Researcher: The target is a bacterial DUF2283 domain-containing protein: MEIVYSVLQGIKNLLKFPRTQMWLDYDTEADVLYLHFEKEPHTTHSDMRDDGIILDYNEDRLVGITTLEASQR

The starting binder is a nanobody: QVQLVESGGGSVQAGGSLRLSCVASGDIFSIKTMGWFRQAPGKEREGVAALLTITGKTYYADSVKGRFTVSLDNAKNTVYLQMNSLKPEDTALYYCAAGLFYSRLLNNEDYVKYWGQGTQVTVSA

Predicted structure:
């Protein structure tokens, strides 16, 4: 019951991504969340933002988003 | 399309030290985790030490904690395993490993995408 409610609270935000498949990997000790849009993403460069968000690109296509300190967002 | 090449294995007496190196080449920006596994004769391969490339957060097997240190030199794309206070039970073939996700590499070999060839470490009593 509680898990279903949490999913419903996030659904609209997830649907904003222009992709129909997404993978999430979360390391609880490091508090790092990795959202990727390909099962095995190929990254040619990354954009490291000041707020602890890292954007991975394959050329001009966004393939992954890393969130540091993910639980504190 | 990542190649991992290990070096630094050898023979040493108990109490001694060795440092293993693993150079990564190819599609290295895709690598999110790197680490070391080992396999003693007749035993299953086990995780030894690993790190997340973005934060440097390290993880160790209980059997090596306090004696082994894993580190990464980003400029050389090289991961190291410093092994101190070596014991005969550390004798094994040591493999460099790399993964594409921020997952606990040591928890499951299925998280490993790329393996090195292995380098032998032998610790005599």
């Amino acid at each position: 019951m509680e898990i279903v409610y949490s999913v419903l609270q996030g659904i609209k935000n997830l649907l904003k991504f222009p992709r129909t498949q997404m993978w999430l990997d979360y390391d609880t000790e490091a508090d790092v969340l990795y959202l990727h849009f390909e099962k095995e993403p190929h990254t040619t460069h990354s954009d490291m933002r000041d707020d602890g968000i890292i954007l991975d690109y394959n050329e001009d296509r966004l393939v992954g988003i890393t969130t540091l300190e993910a639980s504190q967002r | 399309q990542v190649q991992l090449v290990e070096s630094g294995g050898g023979s040493v007496q108990a109490g001694g030290s060795l440092r293993l190196s693993c150079v990564a080449s190819g599609d290295i920006f895709s690598i999110k985790t790197m680490g070391w596994f080992r396999q003693a004769p007749g035993k299953e391969r086990e995780g030894v030490a690993a790190l997340l490339t973005i934060t440097g957060k390290t993880y160790y097997a209980d059997s090596v904690k306090g004696r082994f240190t894993v580190s990464l030199d980003n400029a050389k794309n090289t991961v190291y395993l410093q092994m101190n206070s070596l014991k005969p039970e550390d004798t094994a073939l040591y493999y460099c490993a790399a993964g594409l996700f921020y997952s606990r590499l040591l928890n499951n070999e299925d998280y490993v995408k790329y393996w090195g060839q292995g380098t032998q470490v032998t610790v005599s009593a």

How does it sit?

Modeller: Every structure and binding effect here is computed, with nothing measured. Numbering runs sequentially along each chain, without an antibody scheme.

The binder covers target strands and their adjoining loops. In CDR1, its Asp27, Phe29 and Ser30 meet the target's His42 and Thr43, while its Lys32 pairs with target Asp56. In CDR2, its Leu52, Lys57 and Tyr59 face the acidic stretch from target Asp27 to Ala30, and its Ile54 rests on a hydrophobic patch. CDR3 lays Phe101 and Tyr102 across the strands, while its Arg104 and Lys113 form salt bridges with target Glu29 and Glu40.

Researcher: Binder Tyr59 hydrogen-bonds to target Asp27 and leans on Glu29. Would swapping tyrosine 59 to phenylalanine hurt binding?

Modeller: Yes, it's predicted to hurt. No reliable pose emerges, but phenylalanine lacks the hydroxyl, so losing that hydrogen bond is the likely cost.

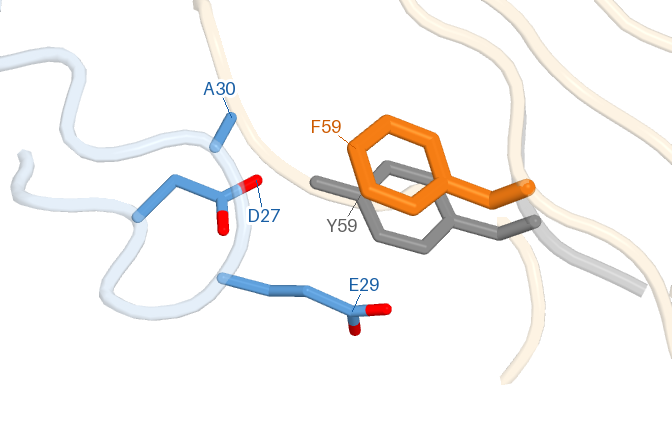
Tyrosine 59 to phenylalanine near target Asp27, Glu29 and Ala30, with the old side chain gray, the new orange and target residues blue. Here and below, any dashes link polar atoms that lie close in one sampled model; the discussion ignores those that don't recur across predictions.

Researcher: Leu52 touches target Asp27, and Leu100 target Glu40. I only have budget for improvements. Does leucine 52 to arginine with leucine 100 to phenylalanine qualify?

Modeller: It doesn't; predicted binding drops sharply, and the placement is uncertain. Either larger side chain might crowd the interface, despite arginine's attraction to acids.

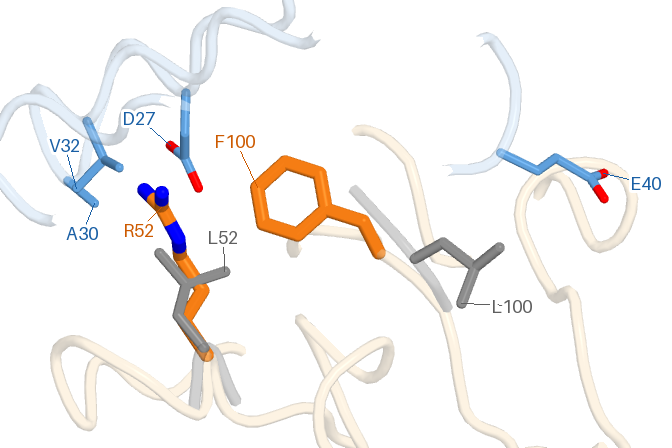
Leucine 52 to arginine and leucine 100 to phenylalanine, overlaid on the earlier pose near target Asp27 and Glu40.

Researcher: Ser30 hydrogen-bonds to the target's Thr43 backbone, and Arg104 pairs with target Glu29. Which binds more tightly, the current lead or serine 30 to glutamine with arginine 104 to tyrosine?

Modeller: The current lead, by prediction. The variant has no dependable pose. Losing the positive charge or lengthening a short hydrogen-bonding side chain could each be responsible.

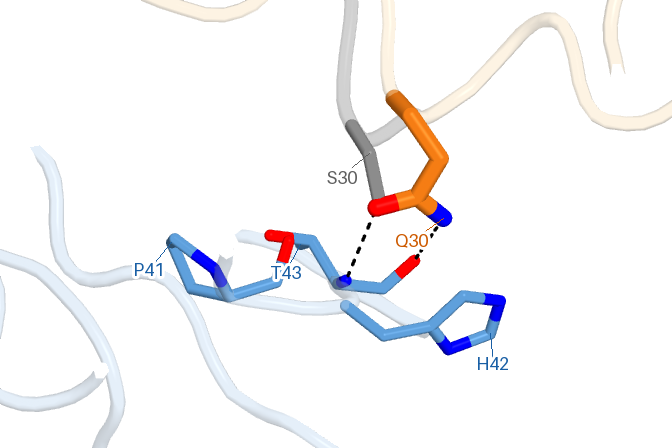
Serine 30 to glutamine beside target Pro41, His42 and Thr43.

Researcher: What would you expect from leucine 52 to threonine, at the contact with target Asp27?

Modeller: Probably weaker binding. The new contacts are unclear, though a shorter, more polar side chain may fill leucine's space poorly.

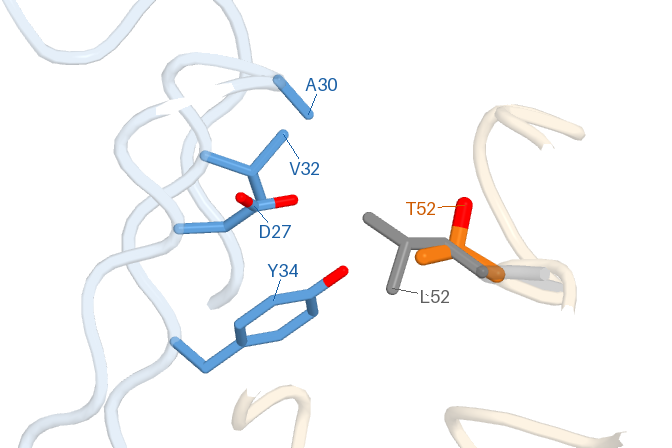
Leucine 52 to threonine among target Asp27, Ala30, Val32 and Tyr34.

Researcher: Phe29 rests on target Thr43, and Phe101 on target Asp25, His36 and Lys39. Is phenylalanine 29 to isoleucine with phenylalanine 101 to histidine tighter or looser than the current lead?

Modeller: Much looser, as modelled, with no trustworthy pose. Both swaps reduce hydrophobic surface, which may matter, but this trial can't separate them.

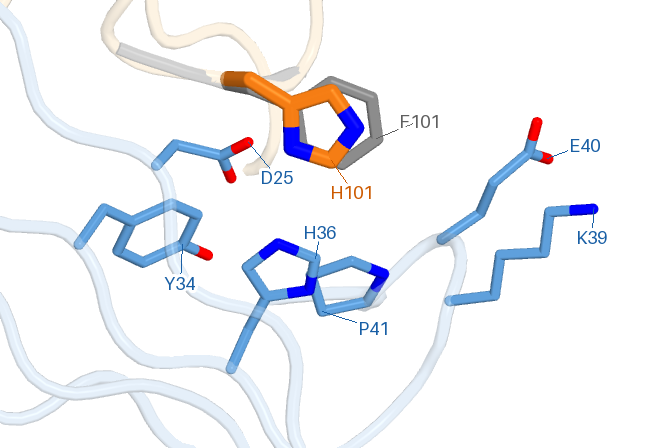
Phenylalanine 101 to histidine, overlaid on the earlier pose near target Asp25, His36 and Lys39.

Researcher: Tyr102 lies against target Val32, Tyr34 and Thr66. Would tyrosine 102 to isoleucine hurt?

Modeller: Yes, it's predicted to hurt badly. The geometry is unresolved, but a short branched chain presumably can't cover those strands as the ring does.

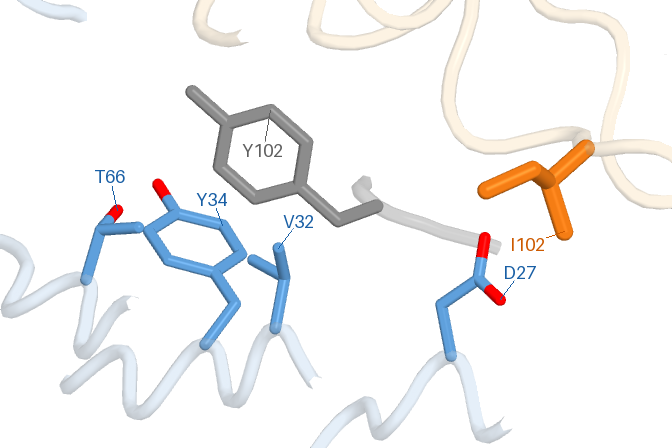
Tyrosine 102 to isoleucine, overlaid on the earlier pose near target Val32, Tyr34 and Thr66.

Researcher: Lys57 touches target Ala30. Does lysine 57 to valine, with tyrosine 102 to tryptophan on that same strand patch, earn a place in my budget?

Modeller: It doesn't; computed binding falls steeply, leaving no clear pose. Tryptophan may be too bulky, and removing a lysine near target acids could also cost something.

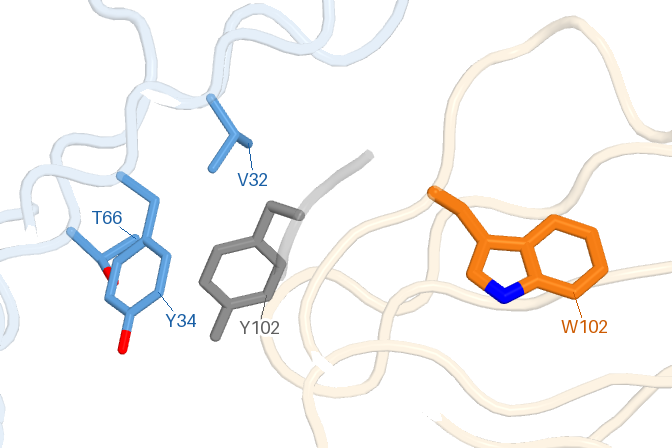
Tyrosine 102 to tryptophan, overlaid on the earlier pose near target Val32, Tyr34 and Thr66.

Researcher: Compare tyrosine 59 to isoleucine, at the contact with target Asp27 and Glu29, with the current lead. Which holds more tightly?

Modeller: The current lead is expected to. I can't place the variant reliably, but like phenylalanine, isoleucine has no hydroxyl for target Asp27, suggesting again that the bond matters.

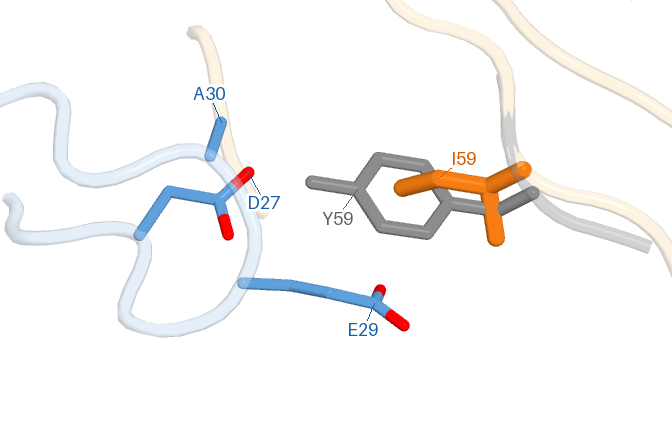
Tyrosine 59 to isoleucine beside target Asp27, Glu29 and Ala30.

Researcher: What should phenylalanine 101 to isoleucine do, given that the ring meets target Asp25, His36 and Lys39?

Modeller: It's predicted to strengthen binding, so this becomes the current lead. Ile101 nestles against target Tyr34 and His36. Binder Arg104 gains a salt bridge to target Asp27 and packing against Glu29, while binder Tyr102 loses target Val32. The compact hydrophobic side chain may let CDR3 settle more favorably.

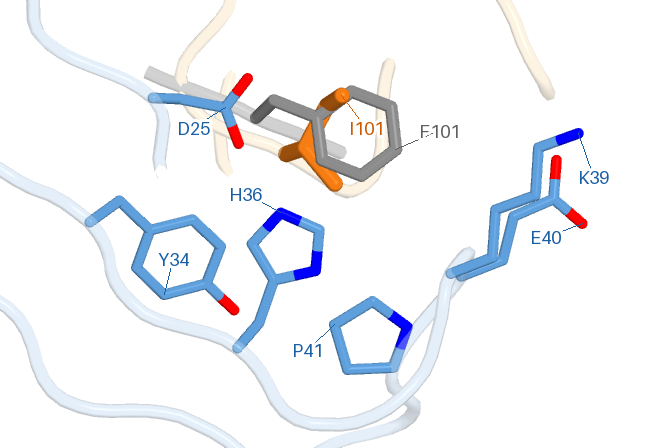
Phenylalanine 101 to isoleucine among target Asp25, Tyr34, His36 and Lys39.

Researcher: Leu52 still touches target Asp27. Is leucine 52 to glycine tighter or looser than the current lead?

Modeller: Far looser in the prediction, and without a settled pose. Removing the side chain probably leaves a gap and makes CDR2 more flexible.

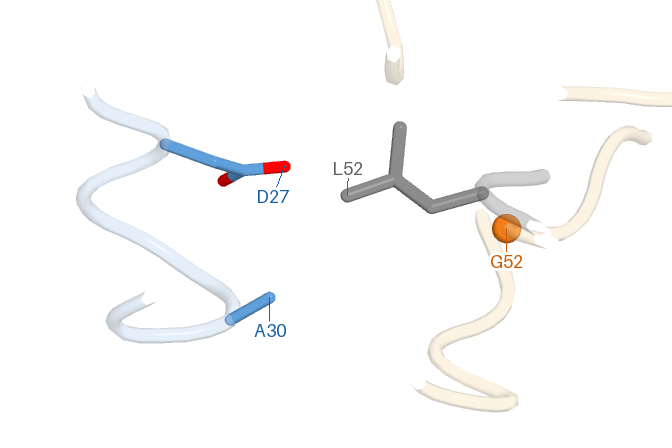
Leucine 52 to glycine beside target Asp27 and Ala30.

Researcher: Tyr102 now contacts target Tyr34 and Thr66. Would tyrosine 102 to aspartate harm binding?

Modeller: Yes, severe harm is predicted. Its contacts are uncertain, but it removes the ring and probably brings negative charge to an already acidic surface.

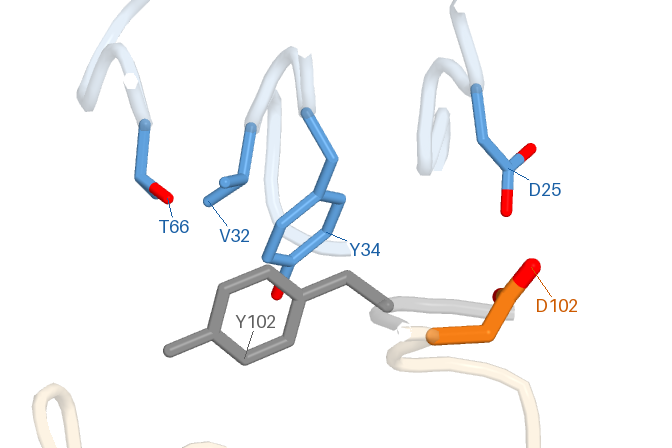
Tyrosine 102 to aspartate among target Asp25, Val32, Tyr34 and Thr66.

Researcher: The binder's own Asp27 hydrogen-bonds to target His42, and its Tyr59 to target Asp27. Does aspartate 27 to leucine with tyrosine 59 to phenylalanine qualify as an improvement?

Modeller: It doesn't; modelled binding goes far down, with no convincing pose. Both side chains lose their hydrogen-bonding groups. The Tyr59 swap alone costs less, hinting that binder position 27 contributes, although that comparison involves the starting design.

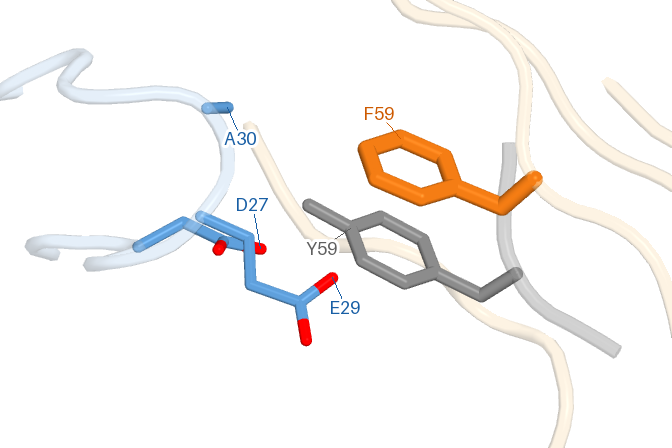
Tyrosine 59 to phenylalanine near target Asp27, Glu29 and Ala30.

Researcher: Which binds more tightly, the current lead or tyrosine 102 to lysine, replacing the ring against target Tyr34 and Thr66?

Modeller: The current lead, by a wide predicted margin. The variant's placement is doubtful, but positive charge apparently can't substitute for the ring's packing.

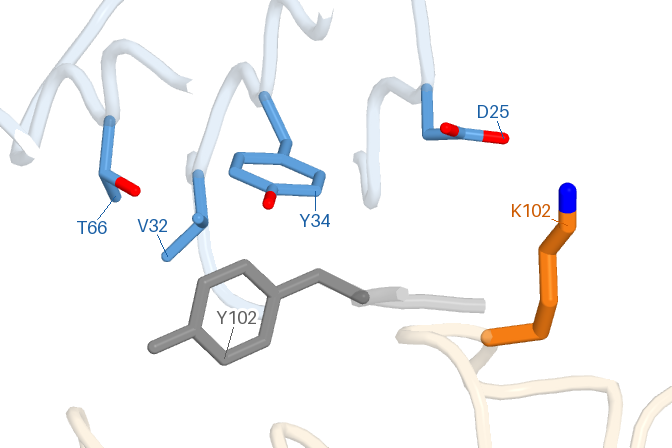
Tyrosine 102 to lysine, overlaid on the earlier pose near target Asp25, Tyr34 and Thr66.

Researcher: Leu52 touches target Asp27, and Arg104 bridges target Asp27 and Glu29. What would you expect from leucine 52 to isoleucine with arginine 104 to asparagine?

Modeller: I'd expect weaker binding. Both new residues only graze target Asp27. Binder Ile101 picks up target Asp25 and Tyr102 regains target Val32, but that seemingly can't offset the lost salt bridges and leucine packing. Either swap could contribute.

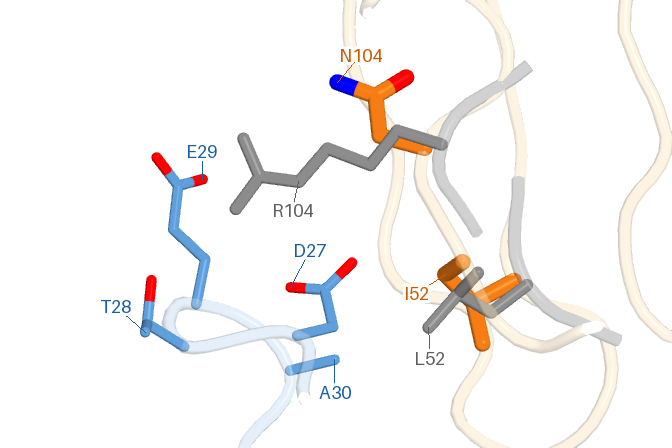
Leucine 52 to isoleucine and arginine 104 to asparagine beside target Asp27 through Ala30.

Researcher: Is the binder tighter or looser with aspartate 27 to glutamate, at its hydrogen bond to target His42?

Modeller: Tighter, as computed, and the swap joins Ile101 in the current lead. Glu27 keeps the bond, and binder Ile101 gains contact with target Pro41. Extra reach may ease the geometry, though such similar contacts don't fully explain the gain.

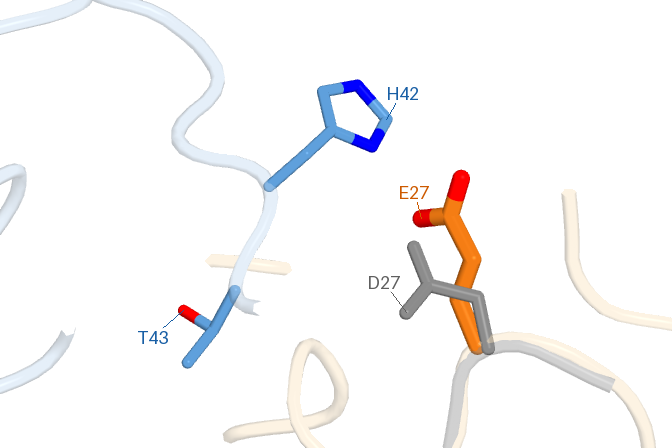
Aspartate 27 to glutamate beside target His42 and Thr43.

Researcher: Phe29 rests on target Thr43, while Thr55 only brushes target Ala30, Val32 and Leu68. Would phenylalanine 29 to leucine with threonine 55 to valine hurt?

Modeller: No, it's actually predicted to help, and both swaps carry forward. Leu29 meets target Thr43 and His45, and Val55 sits against target Val32. Binder Tyr102 gains a hydrogen bond to target Thr66, while Ile101 loses target Pro41. Leucine may fit more snugly, and valine's methyl in place of a hydroxyl suits a hydrophobic neighbor, but neither earns the credit alone.

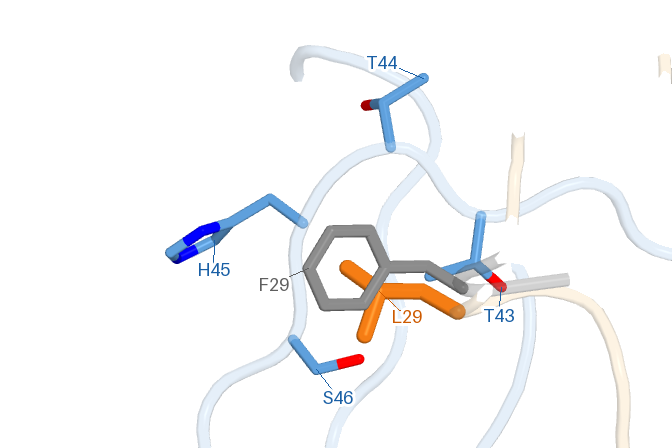
Phenylalanine 29 to leucine beside target Thr43 through Ser46.

Researcher: Tyr102 now has that bond to target Thr66 and lies against Val32 and Tyr34. Does tyrosine 102 to tryptophan alone make my budget?

Modeller: It doesn't; predicted binding plunges, and no firm pose emerges. With tryptophan isolated, aromatic character looks insufficient. Tyrosine's size and hydroxyl probably both matter.

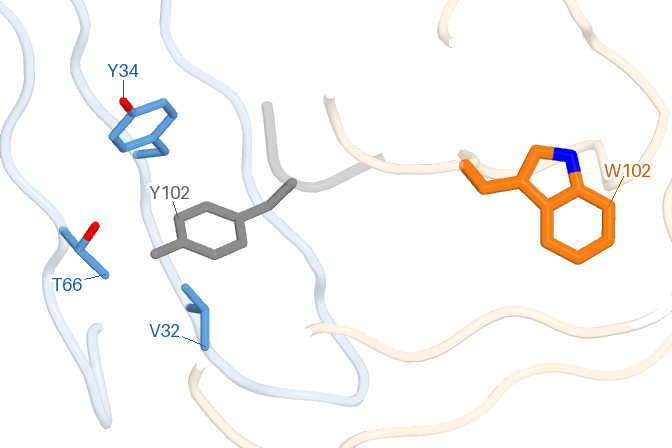
Tyrosine 102 to tryptophan, superimposed on the earlier pose beside target Val32, Tyr34 and Thr66.

Researcher: Leu29 contacts target Thr43 and His45, and Arg104 pairs with target Asp27 and Glu29. Which is tighter, leucine 29 to glutamine with arginine 104 to histidine, or the current lead?

Modeller: The current lead, in the prediction. Gln29 keeps only target Thr43, and His104 finds no lasting partner. Binder Glu27 and Leu100 lose packing against target His42, and Tyr102 loses its bond to target Thr66. Shorter, mostly neutral histidine probably can't replace arginine, though glutamine may share the blame.

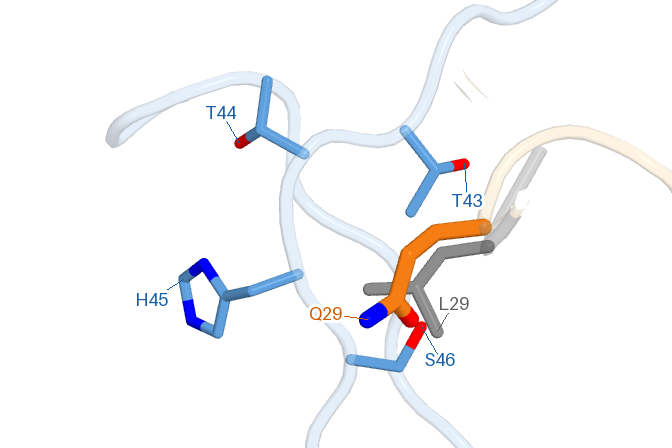
Leucine 29 to glutamine beside target Thr43 through Ser46.

Researcher: What would tyrosine 102 to aspartate do in the current lead, where the ring meets target Val32, Tyr34 and Thr66?

Modeller: It's expected to weaken binding greatly. Asp102 still touches target Tyr34 but sits close to target Asp25 and Asp27, suggesting charge repulsion. Binder Arg104 also loses its bridge to target Asp27, and Glu27 its packing against target His42.

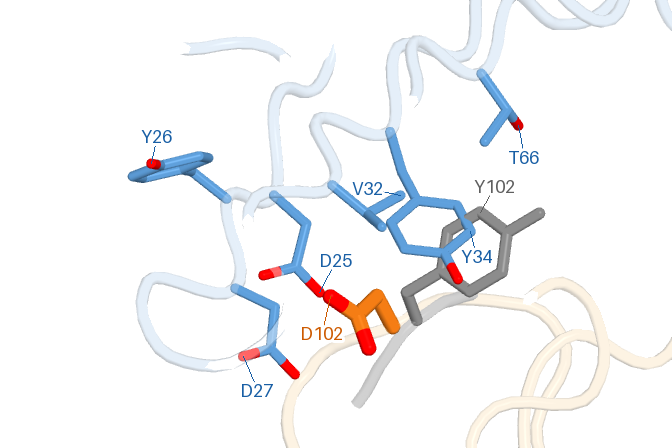
Tyrosine 102 to aspartate among target Asp25, Asp27, Tyr34 and Thr66.

Researcher: Which design comes out best overall?

Modeller: The one combining aspartate 27 to glutamate, phenylalanine 29 to leucine, threonine 55 to valine and phenylalanine 101 to isoleucine. It is predicted to bind far better than the start, with a confidently modelled interface: QVQLVESGGGSVQAGGSLRLSCVASGEILSIKTMGWFRQAPGKEREGVAALLTIVGKTYYADSVKGRFTVSLDNAKNTVYLQMNSLKPEDTALYYCAAGLIYSRLLNNEDYVKYWGQGTQVTVSA

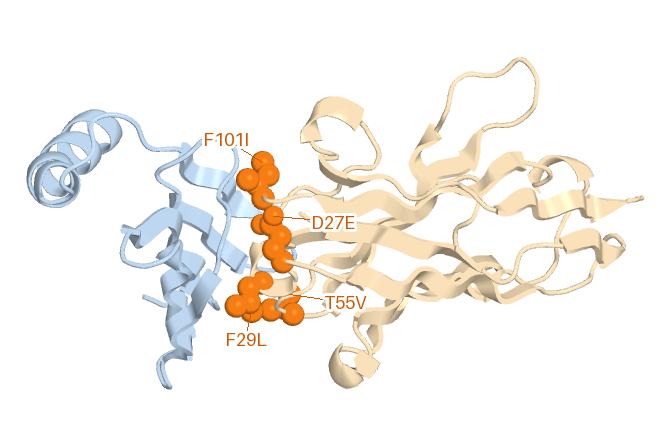
The final complex, with the target pale blue, the binder pale orange and side chains that differ from the start as orange spheres.

Researcher: So what does this target want from a binder?

Modeller: On the strands, the predictions favor tyrosine at binder position 102, covering target Val32 and Tyr34 and bonding to Thr66, with compact isoleucine at 101. Facing target Asp27 and Glu29, they favor the binder's Tyr59 hydroxyl, Leu52's shape and Arg104's positive charge, though the arginine is only ever replaced alongside another swap.

Binder Glu27 suits target His42, and the aliphatic Leu29 and Val55 are favored as a pair. The binder's Ser30 hydrogen bond, Ile54 packing and Lys32 and Lys113 salt bridges persist, but no trial isolates them.

The predictions argue against replacing Tyr102, whether with something aliphatic, bulkier or charged, and against shrinking Leu52 or depriving the target's acids of their hydrogen-bonding and positively charged partners.